A tyrosine in a loop of the target, a glutaredoxin-like protein from Unionidae, lay among several side chains of a 75-residue starting minibinder. All structures and outcomes described here were computed, and none rests on a binding measurement.

Target sequence: MISLNQFRVLLAPLSFRLKTPAGLCSNDHCVRRLQLLMQMSTNSADKPLPKLFMFTKPQCGLCEEAKEVLKPYQHRFHFEEVNILLPENKEWFEKYRYEIPVFHFEGEFLMKYCVNTKVLETALKEYETFPL

Starting binder sequence: SFEIDINKKDVKNLEDAADKIVEALRKQGYTVEVKEEEQDGELIIPLFVKRKGEDEPEKVIIKEAEDGEIRIYEL

Modelled complex:
């Protein structure tokens, strides 16, 4: 059974990356340059880790449990907590106060309440296999 | 923080646990509404819980943990 969240993740990465021009260059040097340009990065050795944001607050037991589930994956993403109780995060408080923890992956909603490891693994693999 | 006294041997599953938790909260004078949410692959039941005289509810998540234990989280 596939949830709307899993569909959202699968559709967004695929539709954004569907058209890589194959065979644009015929020699090895030209192919390497094209691959670097299509990855939109500074170089192939420095692809940044994807960003995973967790919207949270102090004294959130469910958020702490979710972080425990994330531990085996922490080397595969840059993790940032967003405290929704801070004044600068009032928009996030209004949106997510009853939904925490909420996870955004590369700026897009991924999952809420609990870490769904299948959803997370799919998102990580899609990011990690996308050419630089 | 909520205090709930439920005998584990009387709980058959997550839904039964939630029913008993809701009943216990209502006996203590809380207004409880079960929030209908679709949560793929997760064993959770969300509740909105309001104390008498309070305008804003709290949200509670009833979850079956990986060890099979029922846990209650306040958001």
């Amino acid at each position: 059974m596939i949830s709307l969240n899993q569909f959202r993740v699968l559709l967004a990465p695929l539709s954004f990356r569907l058209k890589t021009p194959a065979g644009l260059c015929s020699n090895d040097h030209c192919v390497r340059r094209l691959q670097l340009l299509m990855q939109m990065s500074t170089n192939s050795a420095d692809k940044p880790l994807p960003k995973l944001f967790m919207f949270t607050k102090p004294q959130c037991g469910l958020c702490e449990e979710a972080k425990e589930v994330l531990k085996p994956y922490q080397h595969r993403f840059h993790f940032e907590e967003v405290n929704i109780l801070l004044p600068e995060n009032k928009e996030w408080f209004e949106k997510y106060r009853y939904e925490i923890p909420v996870f955004h992956f590369e700026g897009e909603f991924l999952m809420k309440y609990c870490v769904n490891t299948k959803v997370l693994e799919t998102a990580l693999k899609e990011y990690e296999t996308f050419p630089l | 923080s909520f205090e709930i006294d439920i005998n584990k041997k009387d709980v058959k599953n997550l839904e039964d646990a939630a029913d008993k938790i809701v009943e216990a909260l209502r006996k203590q004078g809380y207004t409880v509404e079960v929030k209908e949410e679709e949560q793929d692959g997760e064993l959770i039941i969300p509740l909105f819980v309001k104390r008498k005289g309070e305008d804003e509810p709290e949200k509670v998540i009833i979850k079956e943990a990986e060890d099979g234990e029922i846990r209650i989280y306040e958001l």

That tyrosine, target Y113, was contacted by binder E37, Q39, I44, K59, I61 and L75. On one side, binder F48, P57 and K59 engaged target Y98, while binder E56 paired with target R97. On the other, binder Y73 rested on the target helix bearing G61, L62 and E65. Each variant was compared with the parent sequence, the best design up to that point, and its substitutions were discarded unless noted.

Variant 1 made two changes to the binder, E56T and Y73S. The predicted outcome for binding was a large decline. No reliable pose was obtained. Threonine lacks the charge with which E56 had paired with target R97, and serine is too small to replace a ring lying over target G61 and L62, so either could have contributed.

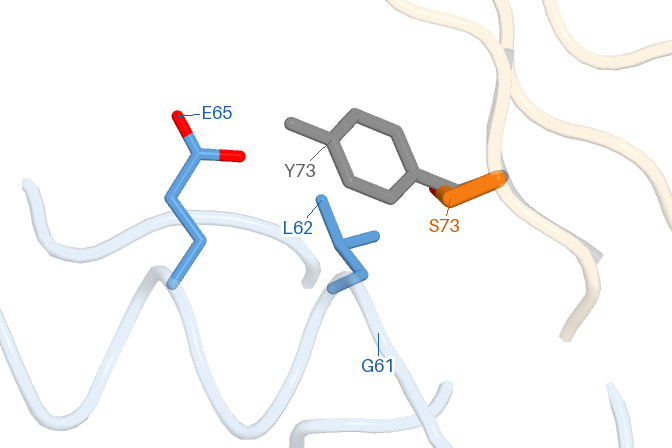
Binder Y73S laid onto the earlier pose near target G61, L62 and E65, with the old side chain gray, the new one orange and target residues blue. In every panel, a dashed line is a polar contact in that particular model; the description keeps to bonds found in a majority of the models.

The predicted affinity of variant 2, D40Q with A65Y, increased. Binder A65 had made no steady contact, whereas the tyrosine packed against target E65 and hydrogen-bonded to it. D40 had only grazed target N116, and the longer glutamine also brushed target F109 through K112. The new tyrosine contact was a plausible, though not isolated, source of the gain. This variant became the parent sequence.

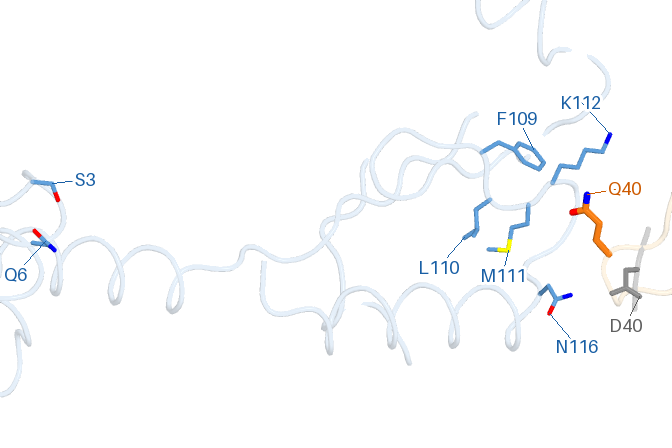
Binder D40Q beside target F109 through K112 and N116.

The F48Y and Y73K substitutions in variant 3 sharply reduced predicted affinity. The complex could not be modelled with confidence. F48Y added a hydroxyl to a ring that had packed on target Y98, while Y73K put a flexible, charged chain in place of the flat cover over target G61 and L62.

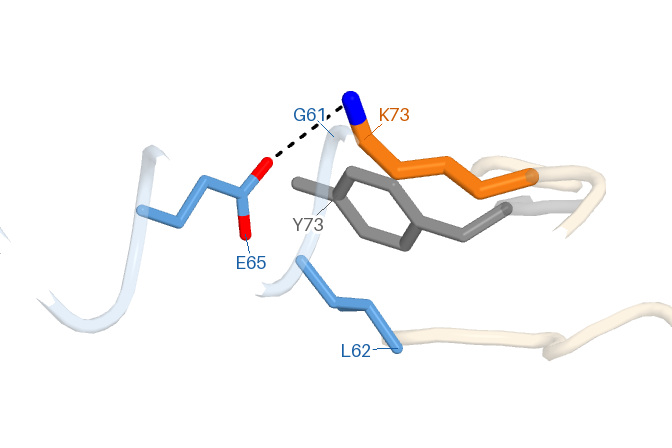
Binder Y73K with target G61, L62 and E65.

Variant 4 introduced E56W and Y65Q, and the computed outcome was essentially no change. The pose shifted, and W56 gave up the salt bridge to target R97 for a glancing contact with target Y98. Binder Q65 kept the hydrogen bond to target E65 without the packing. Neither lost interaction appeared essential in this setting.

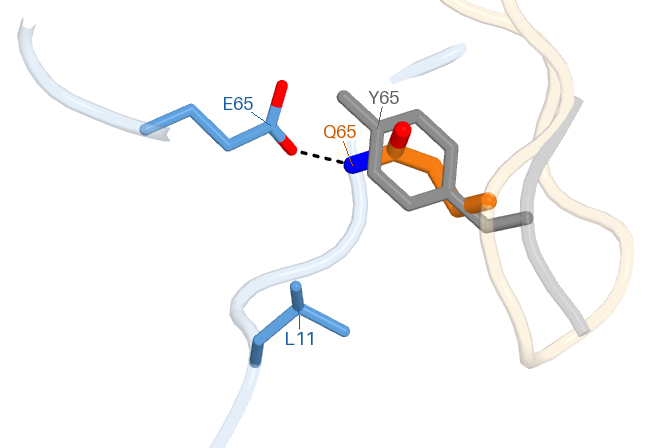
Binder Y65Q near target L11 and E65, with the old binder laid onto the new pose.

The modelled affinity of variant 5, E42I with Y73K, decreased greatly. Again no dependable pose emerged. Binder E42 had packed on target C114, but the recurrence of Y73K with a different partner pointed toward loss of the ring as the likelier cause.

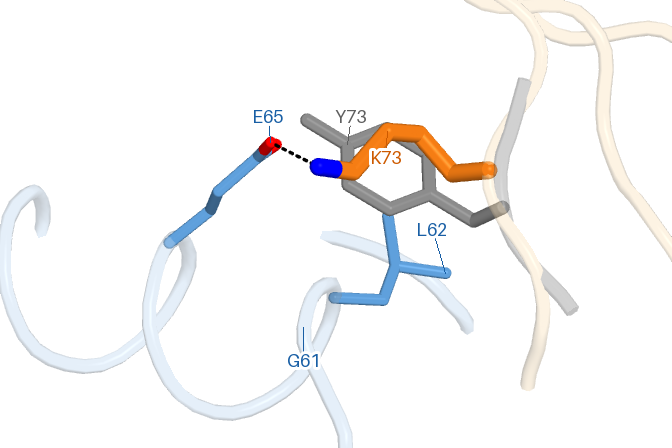
Binder Y73K shown against target G61, L62 and E65.

The E42M and Y65A substitutions in variant 6 were together about neutral for predicted affinity. Methionine extended the packing at position 42 from target C114 to N116, and binder Q39 gained contact with target K112. Binder A65 no longer engaged target E65, so gains and losses may have cancelled.

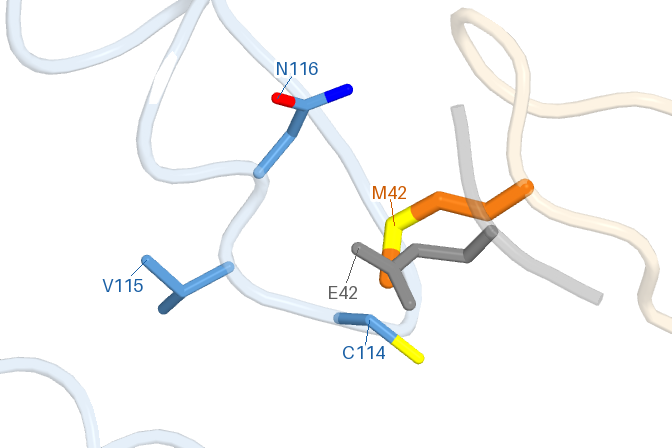
Binder E42M with target C114, V115 and N116.

Variant 7 brought in E37Y and E56Y, for which the predicted outcome was a decline. In a shifted pose, binder Y37 still packed on target Y113 but lacked the glutamate's hydrogen bond to it and salt bridge to target K112. Y56 only skimmed target R97 and Y98. As variant 4 had tolerated an aromatic residue at position 56, the cost may have come from position 37 or from losing both ion pairs.

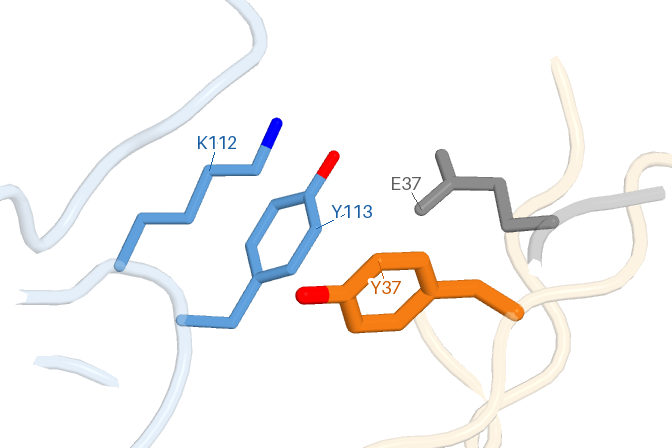
Binder E37Y near target K112 and Y113, with the old binder laid onto the new pose.

The predicted affinity of variant 8, E56F with Y73P, fell steeply. No trustworthy pose was found. Besides the loss of the charge facing target R97, proline removed the aromatic contact with the target helix and may have distorted the binder's fourth strand, since it cannot donate a backbone hydrogen bond.

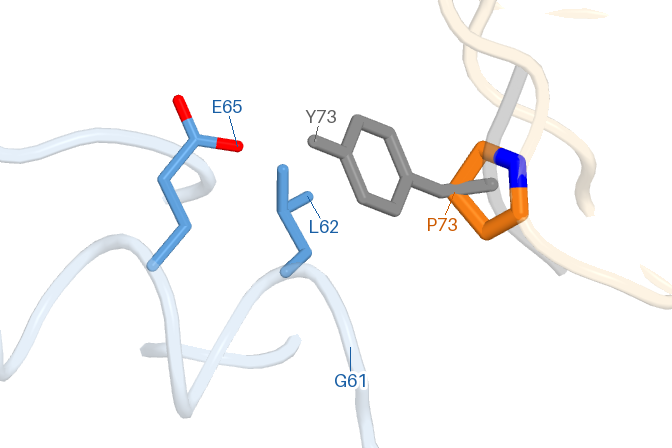
Binder Y73P laid onto the earlier pose, with target G61, L62 and E65.

The K59R and K63F substitutions in variant 9 greatly reduced computed affinity, leaving the binder without a credible placement. K59 had hydrogen-bonded to target Y113 and the backbone of Y98, and K63 had paired with target E65 while packing on C114. Both replacements were bulkier, so crowding was one possible explanation.

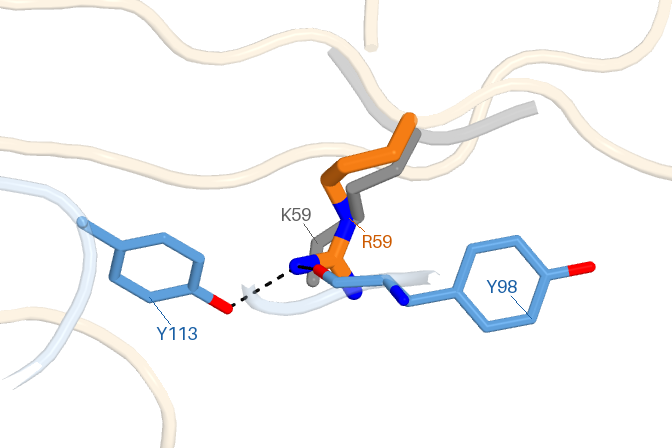
Binder K59R with target Y98 and Y113.

Variant 10 carried Q40N and K50R, and predicted binding was essentially unchanged. As the pose shifted, N40 replaced the glutamine's light contacts with a hydrogen bond to the backbone of target K112, and its own backbone bonded to target N116. Position 50 made no steady contact in either form. The added bonds brought no evident benefit.

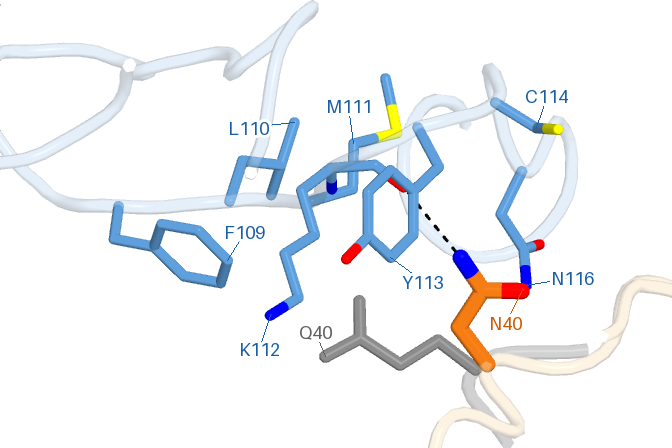
Binder Q40N alongside target F109 through C114 and N116.

The expected affinity of variant 11, E42D with P57I, decreased. The shorter aspartate lost contact with target C114, and I57 kept the backbone hydrogen bond to target Y98 but not the proline's packing against it. The pose moved, and a new contact between binder I72 and target V9 apparently did not compensate.

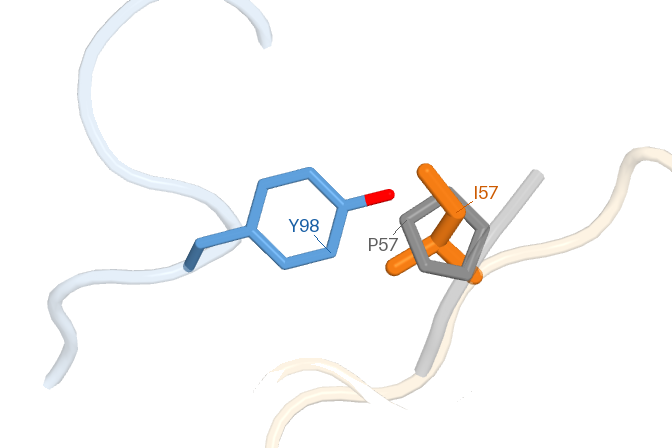
Binder P57I beside target Y98, with the old binder laid onto the new pose.

The single substitution in variant 12, Y73W, enhanced predicted affinity. Tryptophan kept the packing on target G61 and L62 but not the hydrogen bond to target E65. Elsewhere, binder E56 gained a hydrogen bond to target Y98, while E37 lost its packing on target Y113 and L75 its backbone bond to target K57. Glycine leaves the helix surface open, and a broader ring probably covered it better. This variant became the parent sequence.

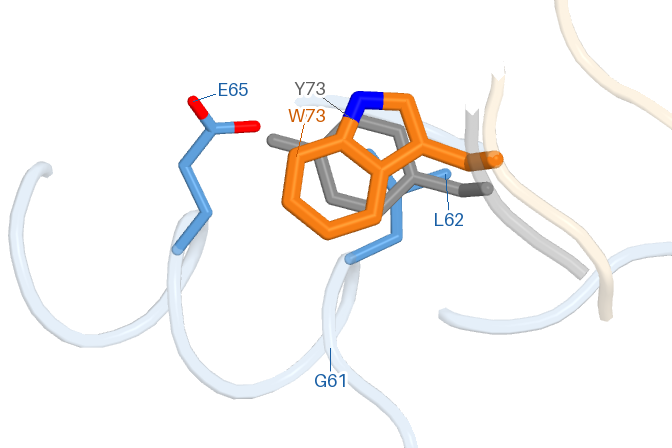
Binder Y73W with target G61, L62 and E65.

Variant 13 added E42M and K52P, and the modelled outcome was an improvement. E42 had no steady contact in the parent sequence, whereas methionine packed on target C114 and N116. With a shift in pose, binder E37 regained its packing on target Y113 and I44 left target C114. Position 52 stayed off the interface, although proline may have stiffened its loop. Both substitutions were carried forward.

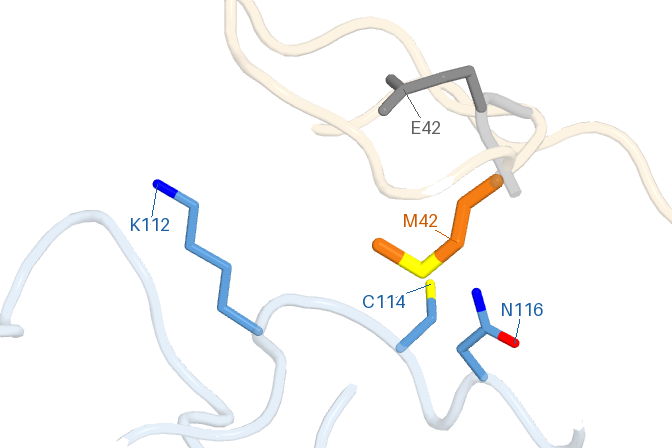
Binder E42M with target K112, C114 and N116.

The predicted affinity of variant 14, I44L with F48M, was roughly maintained. Like the residues they replaced, L44 packed on target Y113 and M48 on target Y98, although the pose moved and binder E37 lost its packing on Y113. These positions seemed to accept more than one hydrophobic shape.

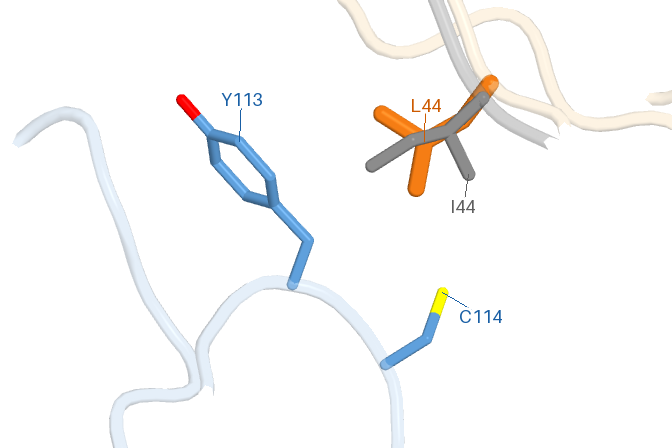
Binder I44L with target Y113 and C114.

The Y30N and K59A substitutions in variant 15 enhanced computed affinity. Alanine retained the packing on target Y98 without the lysine's hydrogen bonds, and position 30 made no steady contact before or after. In the shifted pose, binder K35 paired with target E99 and hydrogen-bonded to Y113, L75 traded target Y113 for I100, and P57 lost its backbone bond to target Y98. Removing a charge that is costly to bury may have allowed a better fit. This variant became the parent sequence.

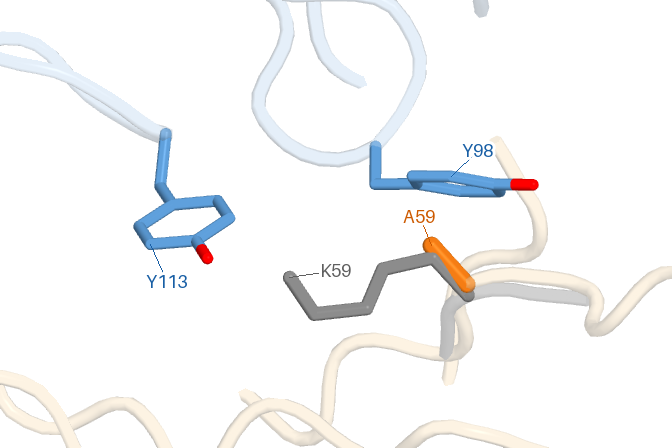
Binder K59A with target Y98 and Y113.

Variant 16 introduced Q39H and K63V, with a predicted improvement in binding. Histidine packed on target Y113, where Q39 had ceased to make steady contact. Valine, well suited to a strand, kept the packing on target C114, and binder R71 took over the salt bridge to target E65. Binder Q40 also reached target V119 and L75 reached Y98, while K35 lost its new bonds and E37 its hydrogen bond to target Y113. Packing appeared to outweigh the lost polar contacts, and both substitutions were retained.

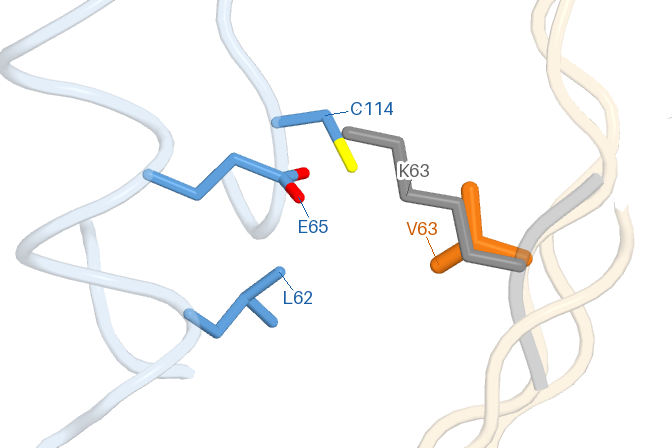
Binder K63V with target L62, E65 and C114.

The predicted affinity of variant 17, M42R alone, decreased. Methionine had packed on target C114, V115 and N116, but arginine made no steady contact. Its charged group probably preferred solvent to this largely nonpolar patch.

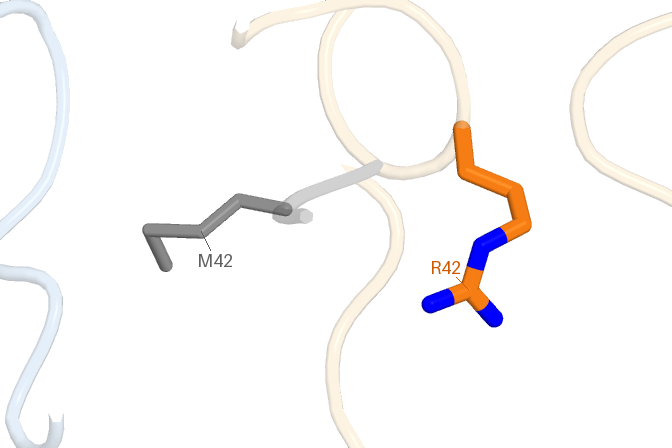
Binder M42R, with the old binder laid onto the new pose and no target residue close enough to be drawn.

The Q40R and E56Q substitutions in variant 18 reduced modelled affinity. R40 preserved the glutamine's contacts with target L110, N116 and V119. Q56 kept the hydrogen bond to target Y98 but lost the salt bridge to R97. That loss was the visible difference, yet variant 4 had tolerated it, so the contacts did not settle the cause.

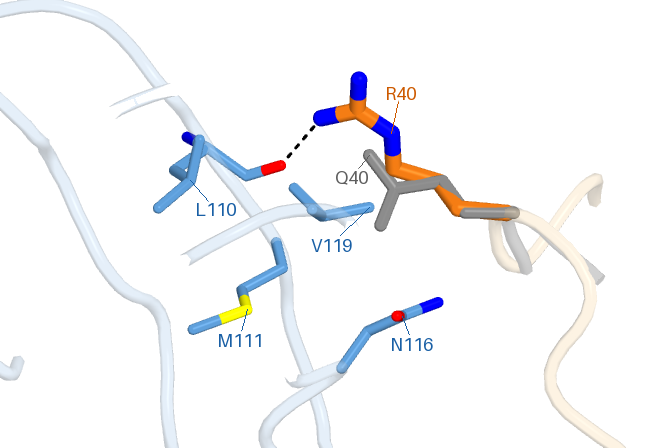
Binder Q40R with target L110, M111, N116 and V119.

Variant 16 was the best design overall, with a confidently modelled interface and predicted binding far better than that of the starting binder. It carried Y30N, Q39H, D40Q, E42M, K52P, K59A, K63V, A65Y and Y73W.

Final binder sequence: SFEIDINKKDVKNLEDAADKIVEALRKQGNTVEVKEEEHQGMLIIPLFVKRPGEDEPEAVIIVEYEDGEIRIWEL

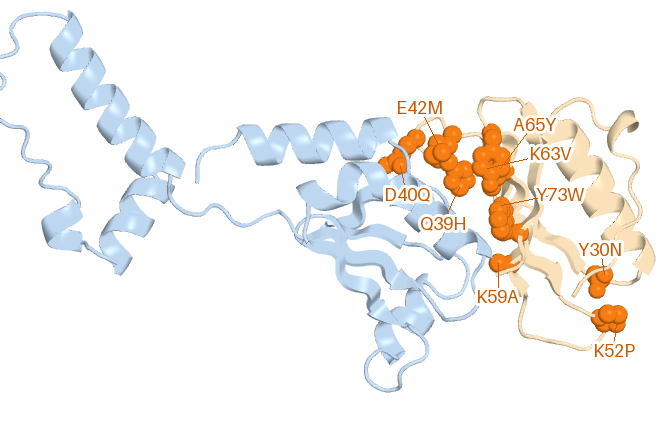
The final complex, with the target pale blue, the binder pale orange and side chains that differ from the start as orange spheres.

The predictions favored, most clearly, a large aromatic residue at binder position 73 over target G61 and L62, with tryptophan preferred to tyrosine. Every variant with serine, lysine or proline there lost its pose, although each had a second substitution. Target C114 through N116 favored methionine at binder position 42, where arginine should be avoided. Target Y98 and Y113 were served by hydrophobic or ring contacts from binder H39, I44, P46, F48, P57, I61 and L75, with some latitude at 44 and 48. On the evidence of paired substitutions, small nonpolar residues suited binder positions 59 and 63, and bulkier ones were best avoided. Around this packing, the favored design kept Q40 against the target's L110 backbone and N116, a replaceable Y65 and the basic R71 at target E65, and acidic residues at 37 and 56 facing target K112 and R97.